# Side-chain replacements in a minibinder against a Bradyrhizobium response regulator

The target was a response regulator from Bradyrhizobium, with this sequence: MSNAVRVLVVEDEALICSFIEDALSDGGFEACSVHSGEAAMSTFRDGRKQCRALLTDVNLGDGISGWELARQVREITPGFPVVYMTSASAPDWKSQGVDGSLLIEKPFAPAQLAAAVSQLLDTGASLGRTTSPAMMGGGSEDRQRGGDPLWS

The starting design was a 71-residue minibinder: MITIRVSPDWIADLDPDPDDDRLYLVYFRRVGSSEKVEPPILVPKHRAATPRRARLVALSLFKMFERAQRQ

The two are predicted to dock like this:
Amino acid sequence: MSNAVRVLVVEDEALICSFIEDALSDGGFEACSVHSGEAAMSTFRDGRKQCRALLTDVNLGDGISGWELARQVREITPGFPVVYMTSASAPDWKSQGVDGSLLIEKPFAPAQLAAAVSQLLDTGASLGRTTSPAMMGGGSEDRQRGGDPLWS
Amino acid sequence: MITIRVSPDWIADLDPDPDDDRLYLVYFRRVGSSEKVEPPILVPKHRAATPRRARLVALSLFKMFERAQRQ
């Protein structure tokens, strides 16, 4: 089914990028993958990929960080859905993350990634007060069943 | 259970999930140790359906694990 929603994936390690691509494919998404923040901005400004969400590592090696990348994307498209992937925990996300974004800690399961993207896209522009450290709720929206649903 | 050496010092164990037969629990442990790092990472079994795919999954997750250990 190829009218799949496209996700701009920004990850500088190729093996991790492949893992992410497979995880998104399992979730019914299509990845548009780049390996730097600058390539991500170029792809986003081009617009031909028509990506509906940004999934970015915070630490992108050389160049701009995922924090800066997301801010630049939001300057062009306010409210654009953003999921951060990071090895570090919440303090930087609270101060640097764009409103309504989600955070996933590495290492993560494929289902956490797909669920986080689905959550942001299902709620549309329901940004701001979704207070989900995705490392918890994003990991499995928890059993499809119960647990605390992530809602604002 | 699938056991994969992901580096000179580390092993990945892919254990069937007792709560969901579609999943593996992926644990890392040092070579020569039985002490697994918690929590495991949940991965669909179809991602590891061949020895090559199991190795790629283990190595990808190990790359993320290794970066987290340094952060």

The site had a hydrophobic middle, where target helix residues L15, I16 and F19 met the stretch P107, F108, A109 and P110. Acidic D22 and D26 lay on one flank, and E13, N59, S87 and K106 formed a polar flank on the other. The binder covered this surface with its fourth strand and two helices.

All structures and binding outcomes here were computed, and none was measured. Each round made one or two replacements in the running best and was compared with it.

Round 1. L42P replaced a strand leucine that only grazed target A109 and P110. Predicted affinity increased, and the variant became the running best. The proline rested against target A109, while binder R67 gained packing and a salt bridge with target E13. A compact residue may have suited this edge better than leucine.

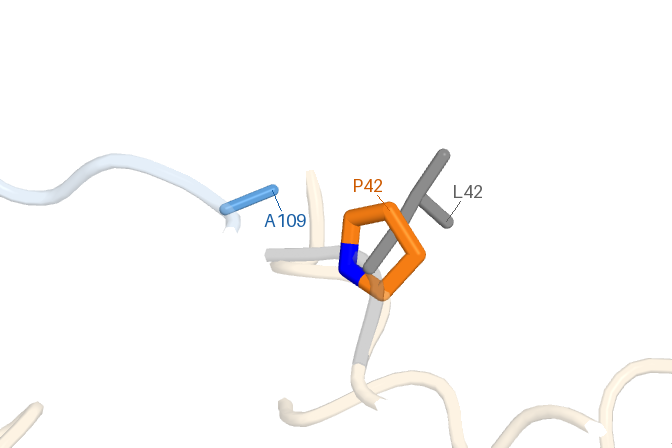
L42P beside target A109, with the old side chain gray, the new one orange and the target blue. Each close-up shows one of several predicted models, with close polar atoms joined by dashes; the text follows the consensus of the predictions, so the two can differ.

Round 2. R47L removed a first-helix arginine salt-bridged to target D22 and D26. S60A removed a second-helix serine that touched target F19 and hydrogen-bonded to the L15 backbone. The pair outperformed the running best in silico and was carried forward. The leucine met target P110, the alanine lay against target L15 and F19, and binder H46 added packing with target D26. Nonpolar contact may have outweighed the lost polar bonds, though neither replacement was tested alone.

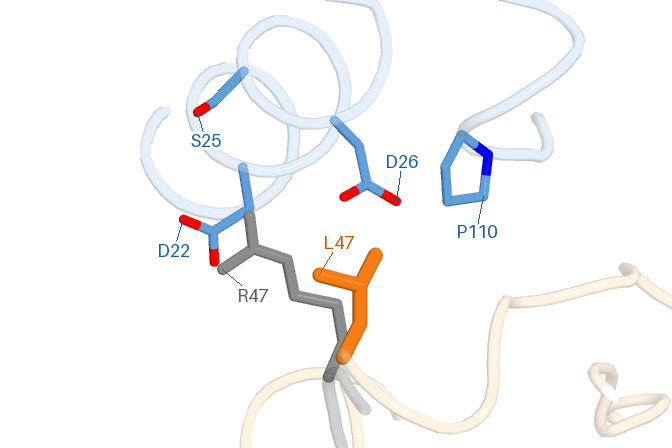
R47L with target D22, S25, D26 and P110.

Round 3. A60I and F65V altered the second helix, where the alanine touched target L15 and F19 and the phenylalanine brushed P107. Predicted affinity decreased sharply, and both were dropped. The isoleucine additionally reached target I16 and the valine met P107, but binder K63 lost target I16 and binder Q71 lost target S87. Bulk at position 60 may have displaced the helix, or shrinking position 65 may have weakened its support.

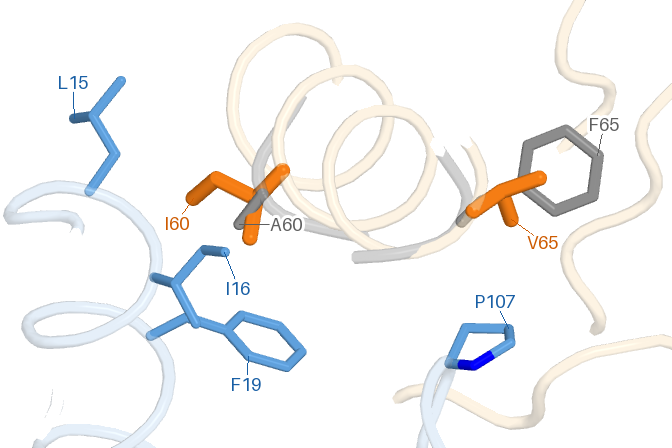
A60I and F65V with target L15, I16, F19 and P107.

Round 4. P42T replaced the proline lying against target A109, and L59M a second-helix leucine at the fringe of target L15. Predicted affinity was essentially unchanged, so the running best stood. Both new side chains made only glancing contact, suggesting that the proline's closer fit was dispensable.

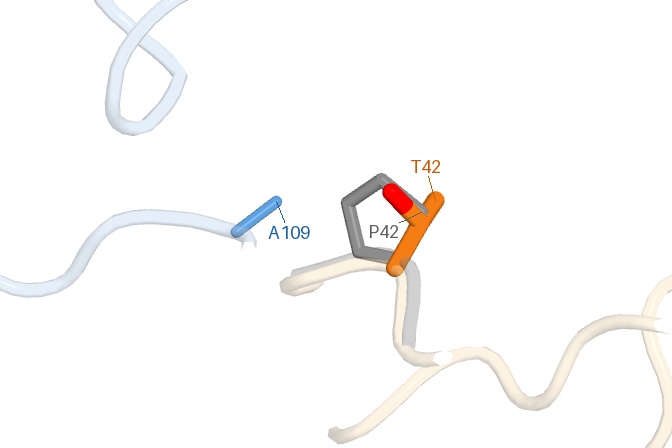
P42T beside target A109.

Round 5. A60V and L61K changed neighbouring helix residues that both touched target F19, with the alanine also meeting L15. The variant underperformed badly in silico and was set aside. No reliable bound arrangement emerged. Burying a lysine charge, crowding the helix with a branched valine, or both could have been responsible.

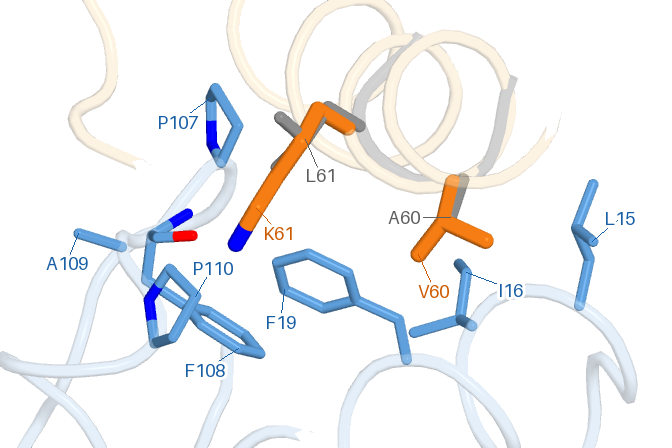
A60V and L61K laid onto the earlier design's pose, near target L15, I16, F19 and P107 to P110.

Round 6. M64Y replaced a second-helix methionine nestled among target I16, F19, K106, P107 and F108. R67N replaced an arginine that formed salt bridges with target E11, D12, E13 and D57 but sat near the like-charged K106. A large decrease in predicted affinity ruled the pair out. The binder could not be placed with confidence, perhaps because a rigid ring did not fit where flexible methionine had, although the asparagine may have contributed.

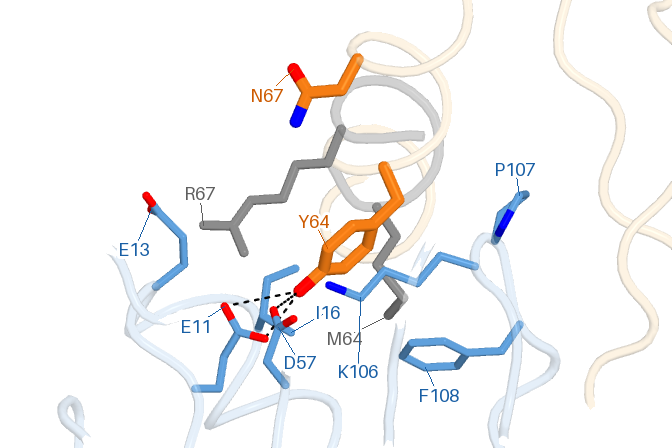
M64Y and R67N with target E11, E13, I16, D57 and K106 to F108.

Round 7. I41M changed a strand isoleucine in contact with target P107 and A109. Predicted affinity decreased, and isoleucine was retained. Methionine kept only the P107 contact, and binder R67 lost its salt bridge to target E11. The branched isoleucine, well suited to strands, probably fitted this target loop better.

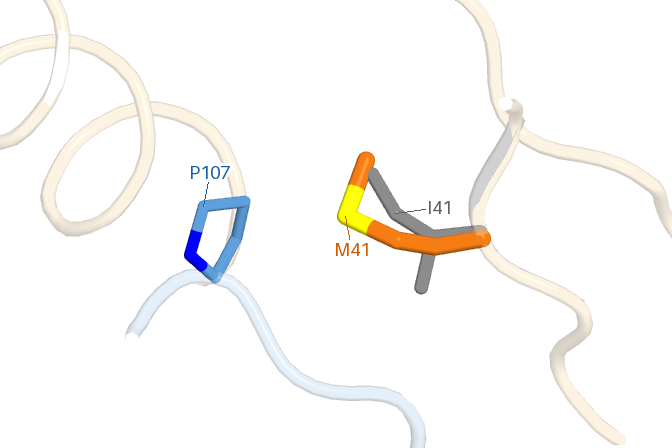
I41M beside target P107, with the old binder laid onto the new pose.

Round 8. L47D replaced the leucine resting on target P110. This variant underperformed in silico and was not kept. The aspartate gave up that contact and lay near target D26, against which binder H46 no longer packed. Charge repulsion and lost hydrophobic contact were the likely costs.

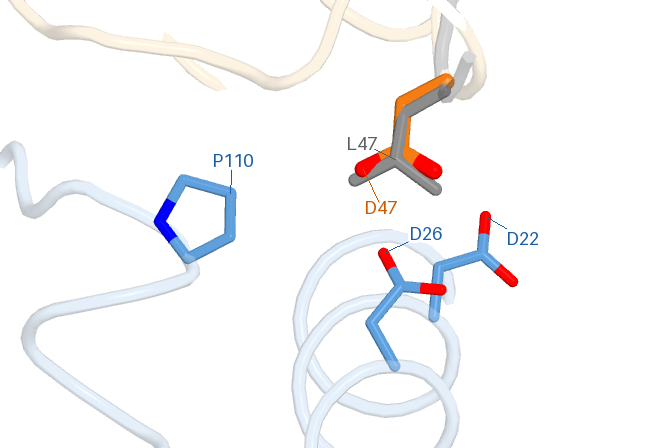
L47D with target D22, D26 and P110.

Round 9. M64W and R67K changed the methionine in the middle of the site and the arginine facing the target's acidic cluster. Predicted affinity decreased steeply, leaving the running best in place. The prediction gave no dependable binding geometry. As in round 6, an aromatic residue may have overfilled the space around position 64, but its effect could not be separated from the change at 67.

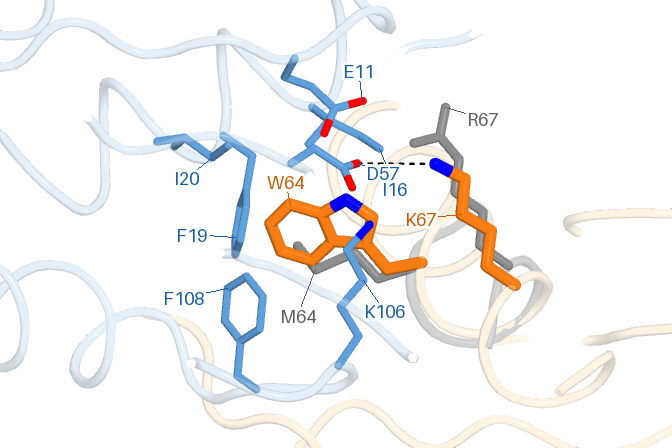
M64W and R67K with target E11, I16, F19, I20, D57, K106 and F108.

Round 10. K36Q replaced a loop lysine with no lasting target contact, and R67Q the arginine bridged to target E11, D12, E13 and D57. Together they increased predicted affinity and entered the running best. Binder Q67 lost the salt bridges but hydrogen-bonded to target K106, while binder Q36 remained unengaged. Exchanging repulsion from K106 for a hydrogen bond plausibly helped, though an indirect effect of K36Q could not be excluded.

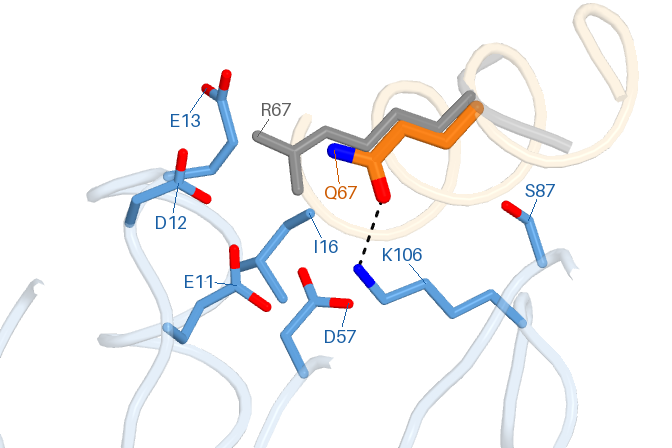
R67Q with target E11, D12, E13, I16, D57, S87 and K106.

Round 11. V37L enlarged a loop valine that had no persistent contact with the target. The variant tied in silico, and valine stayed. Leucine found no partner either, which probably explained the indifference.

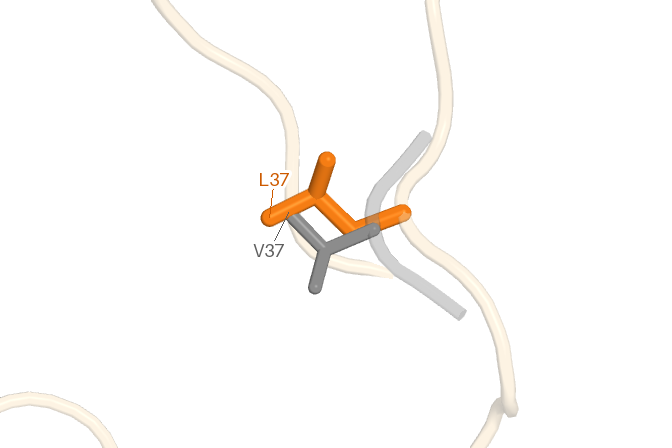
V37L, with no target residue near enough to be drawn.

Round 12. K63L replaced a second-helix lysine lying against target E13 and I16. Predicted affinity held level, and the replacement was not adopted. Leucine touched target L15 and I16, apparently trading one contact for another of similar worth.

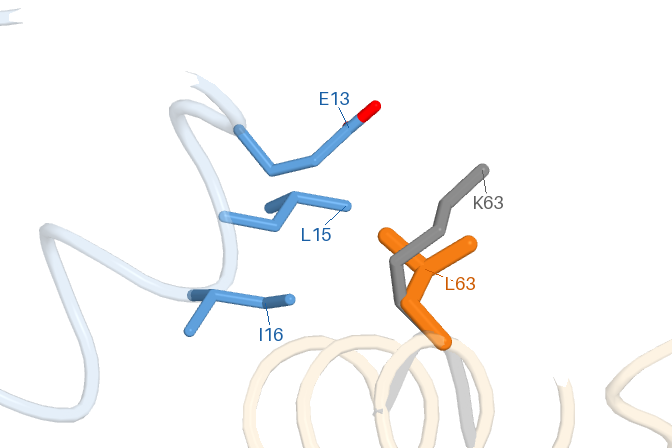
K63L with target E13, L15 and I16.

Round 13. L61Y changed the leucine on target F19, and Q71Y the terminal glutamine on target S87. The pair greatly underperformed the running best in silico and was discarded. Yet binder Y61 touched target F19, P107 and F108 and hydrogen-bonded to the F108 backbone, while binder Y71 kept target S87 and hydrogen-bonded to N59. Binder A60 lost target L15, hinting at a shifted helix, but the contacts did not explain so large a decrease.

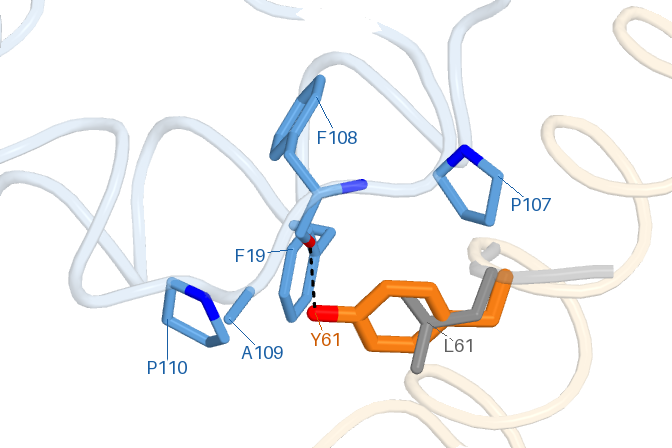
L61Y with target F19 and P107 to P110.

Round 14. V43W replaced a strand valine on target P110, and A68N a second-helix alanine that skimmed target S87 and K106. Predicted affinity decreased heavily, so neither was retained. Tryptophan spread over target F19, A109 and P110, while asparagine remained marginal. Binder L47 and Q71 lost target P110 and S87 respectively, suggesting that one or both larger side chains disturbed the fit.

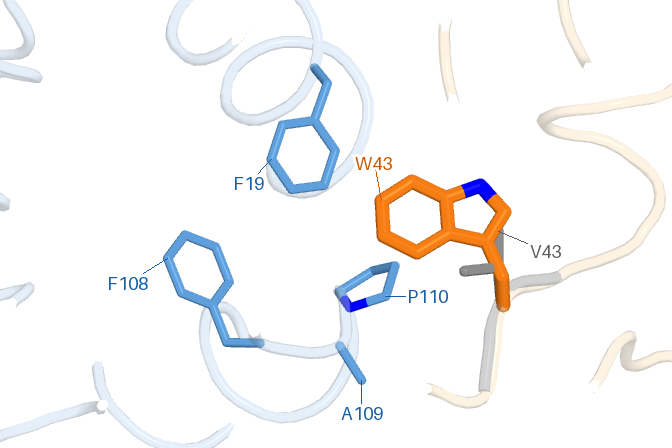
V43W with target F19, F108, A109 and P110.

Round 15. P42S changed the proline on target A109, and H46N a first-helix histidine that touched and hydrogen-bonded to target D26. The variant matched the running best in silico without displacing it. Serine made only slight contact, asparagine preserved the hydrogen bond, and binder L47 and V57 picked up target D22 and F19 respectively. These gains may have offset the lost packing.

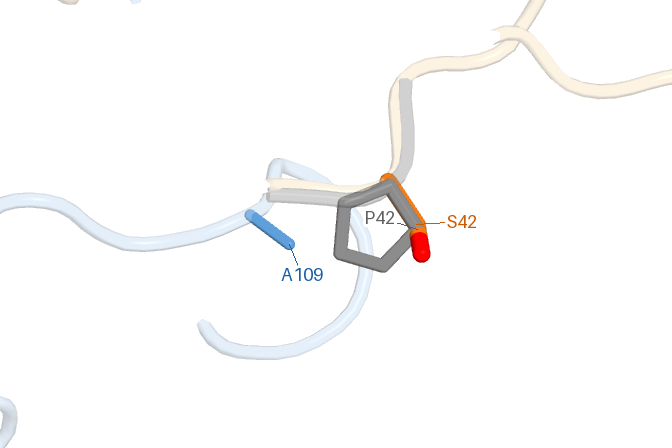
P42S beside target A109.

Round 16. H46R and Q71N replaced the histidine on target D26 and the glutamine on target S87. No appreciable change in predicted affinity followed, and the running best stood. Arginine formed a salt bridge with target D26, asparagine moved to target A88, and binder L47 and V57 gained the same contacts as in round 15. Both positions seemed tolerant of other polar residues.

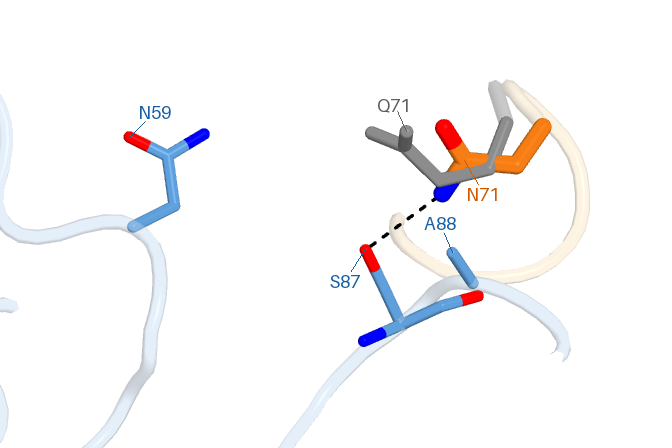
Q71N with target N59, S87 and A88.

Round 17. V43M and H46R changed the valine on target P110 and the histidine on target D26. Predicted affinity stayed about the same, and neither was carried forward. Arginine again paired with D26, methionine kept P110, and both it and binder V57 reached target F19, while binder P42 lost target A109. Position 43 apparently had room for a flexible chain, with no net benefit in this pairing.

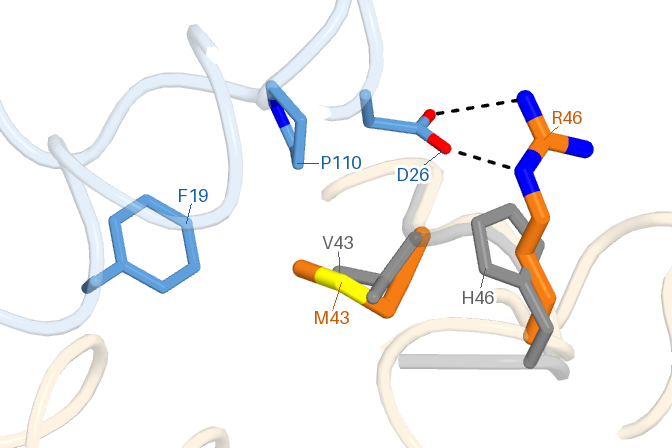
V43M and H46R with target F19, D26 and P110.

The best design overall was that of round 10, which carried K36Q, L42P, R47L, S60A and R67Q. It far outperformed the starting design in silico, and its interface was predicted with confidence.

Its sequence was: MITIRVSPDWIADLDPDPDDDRLYLVYFRRVGSSEQVEPPIPVPKHLAATPRRARLVALALFKMFEQAQRQ

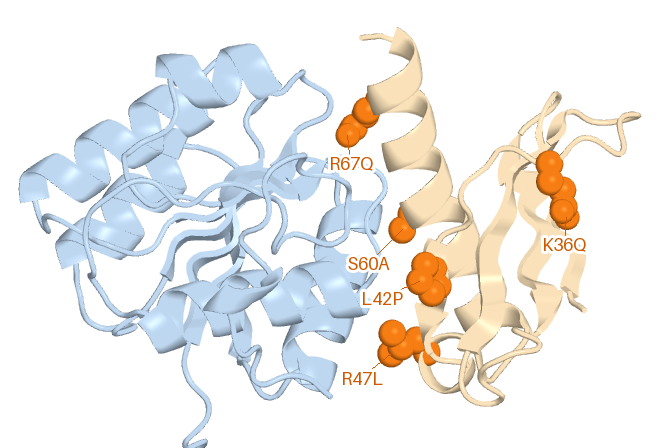
The whole final complex, with the target pale blue, the binder pale orange and the side chains that differ from the start as orange spheres.

Against this target, the predictions favored a closely fitted nonpolar core of modest side chains. Binder M64 lay among target I16, F19 and K106 to F108, with a small A60 over target L15 and F19 and an aliphatic L61 on F19. Binder I41, a compact residue at 42, V43, P44 and L47 covered target P107, A109 and P110. On the flanks, the predictions favored a hydrogen-bond donor at binder position 46 for target D26 and, as tested alongside K36Q, a neutral glutamine at 67 for target K106. Binder position 63 accepted lysine or leucine.

The clearest things to avoid were an acid at binder position 47 and methionine at 41. Paired replacements also warned against branched residues at 60, lysine at 61, and aromatic rings at 43, 61 or 64, although their partners may have shared the blame. Additional contacts or salt bridges did not by themselves bring higher predicted affinity.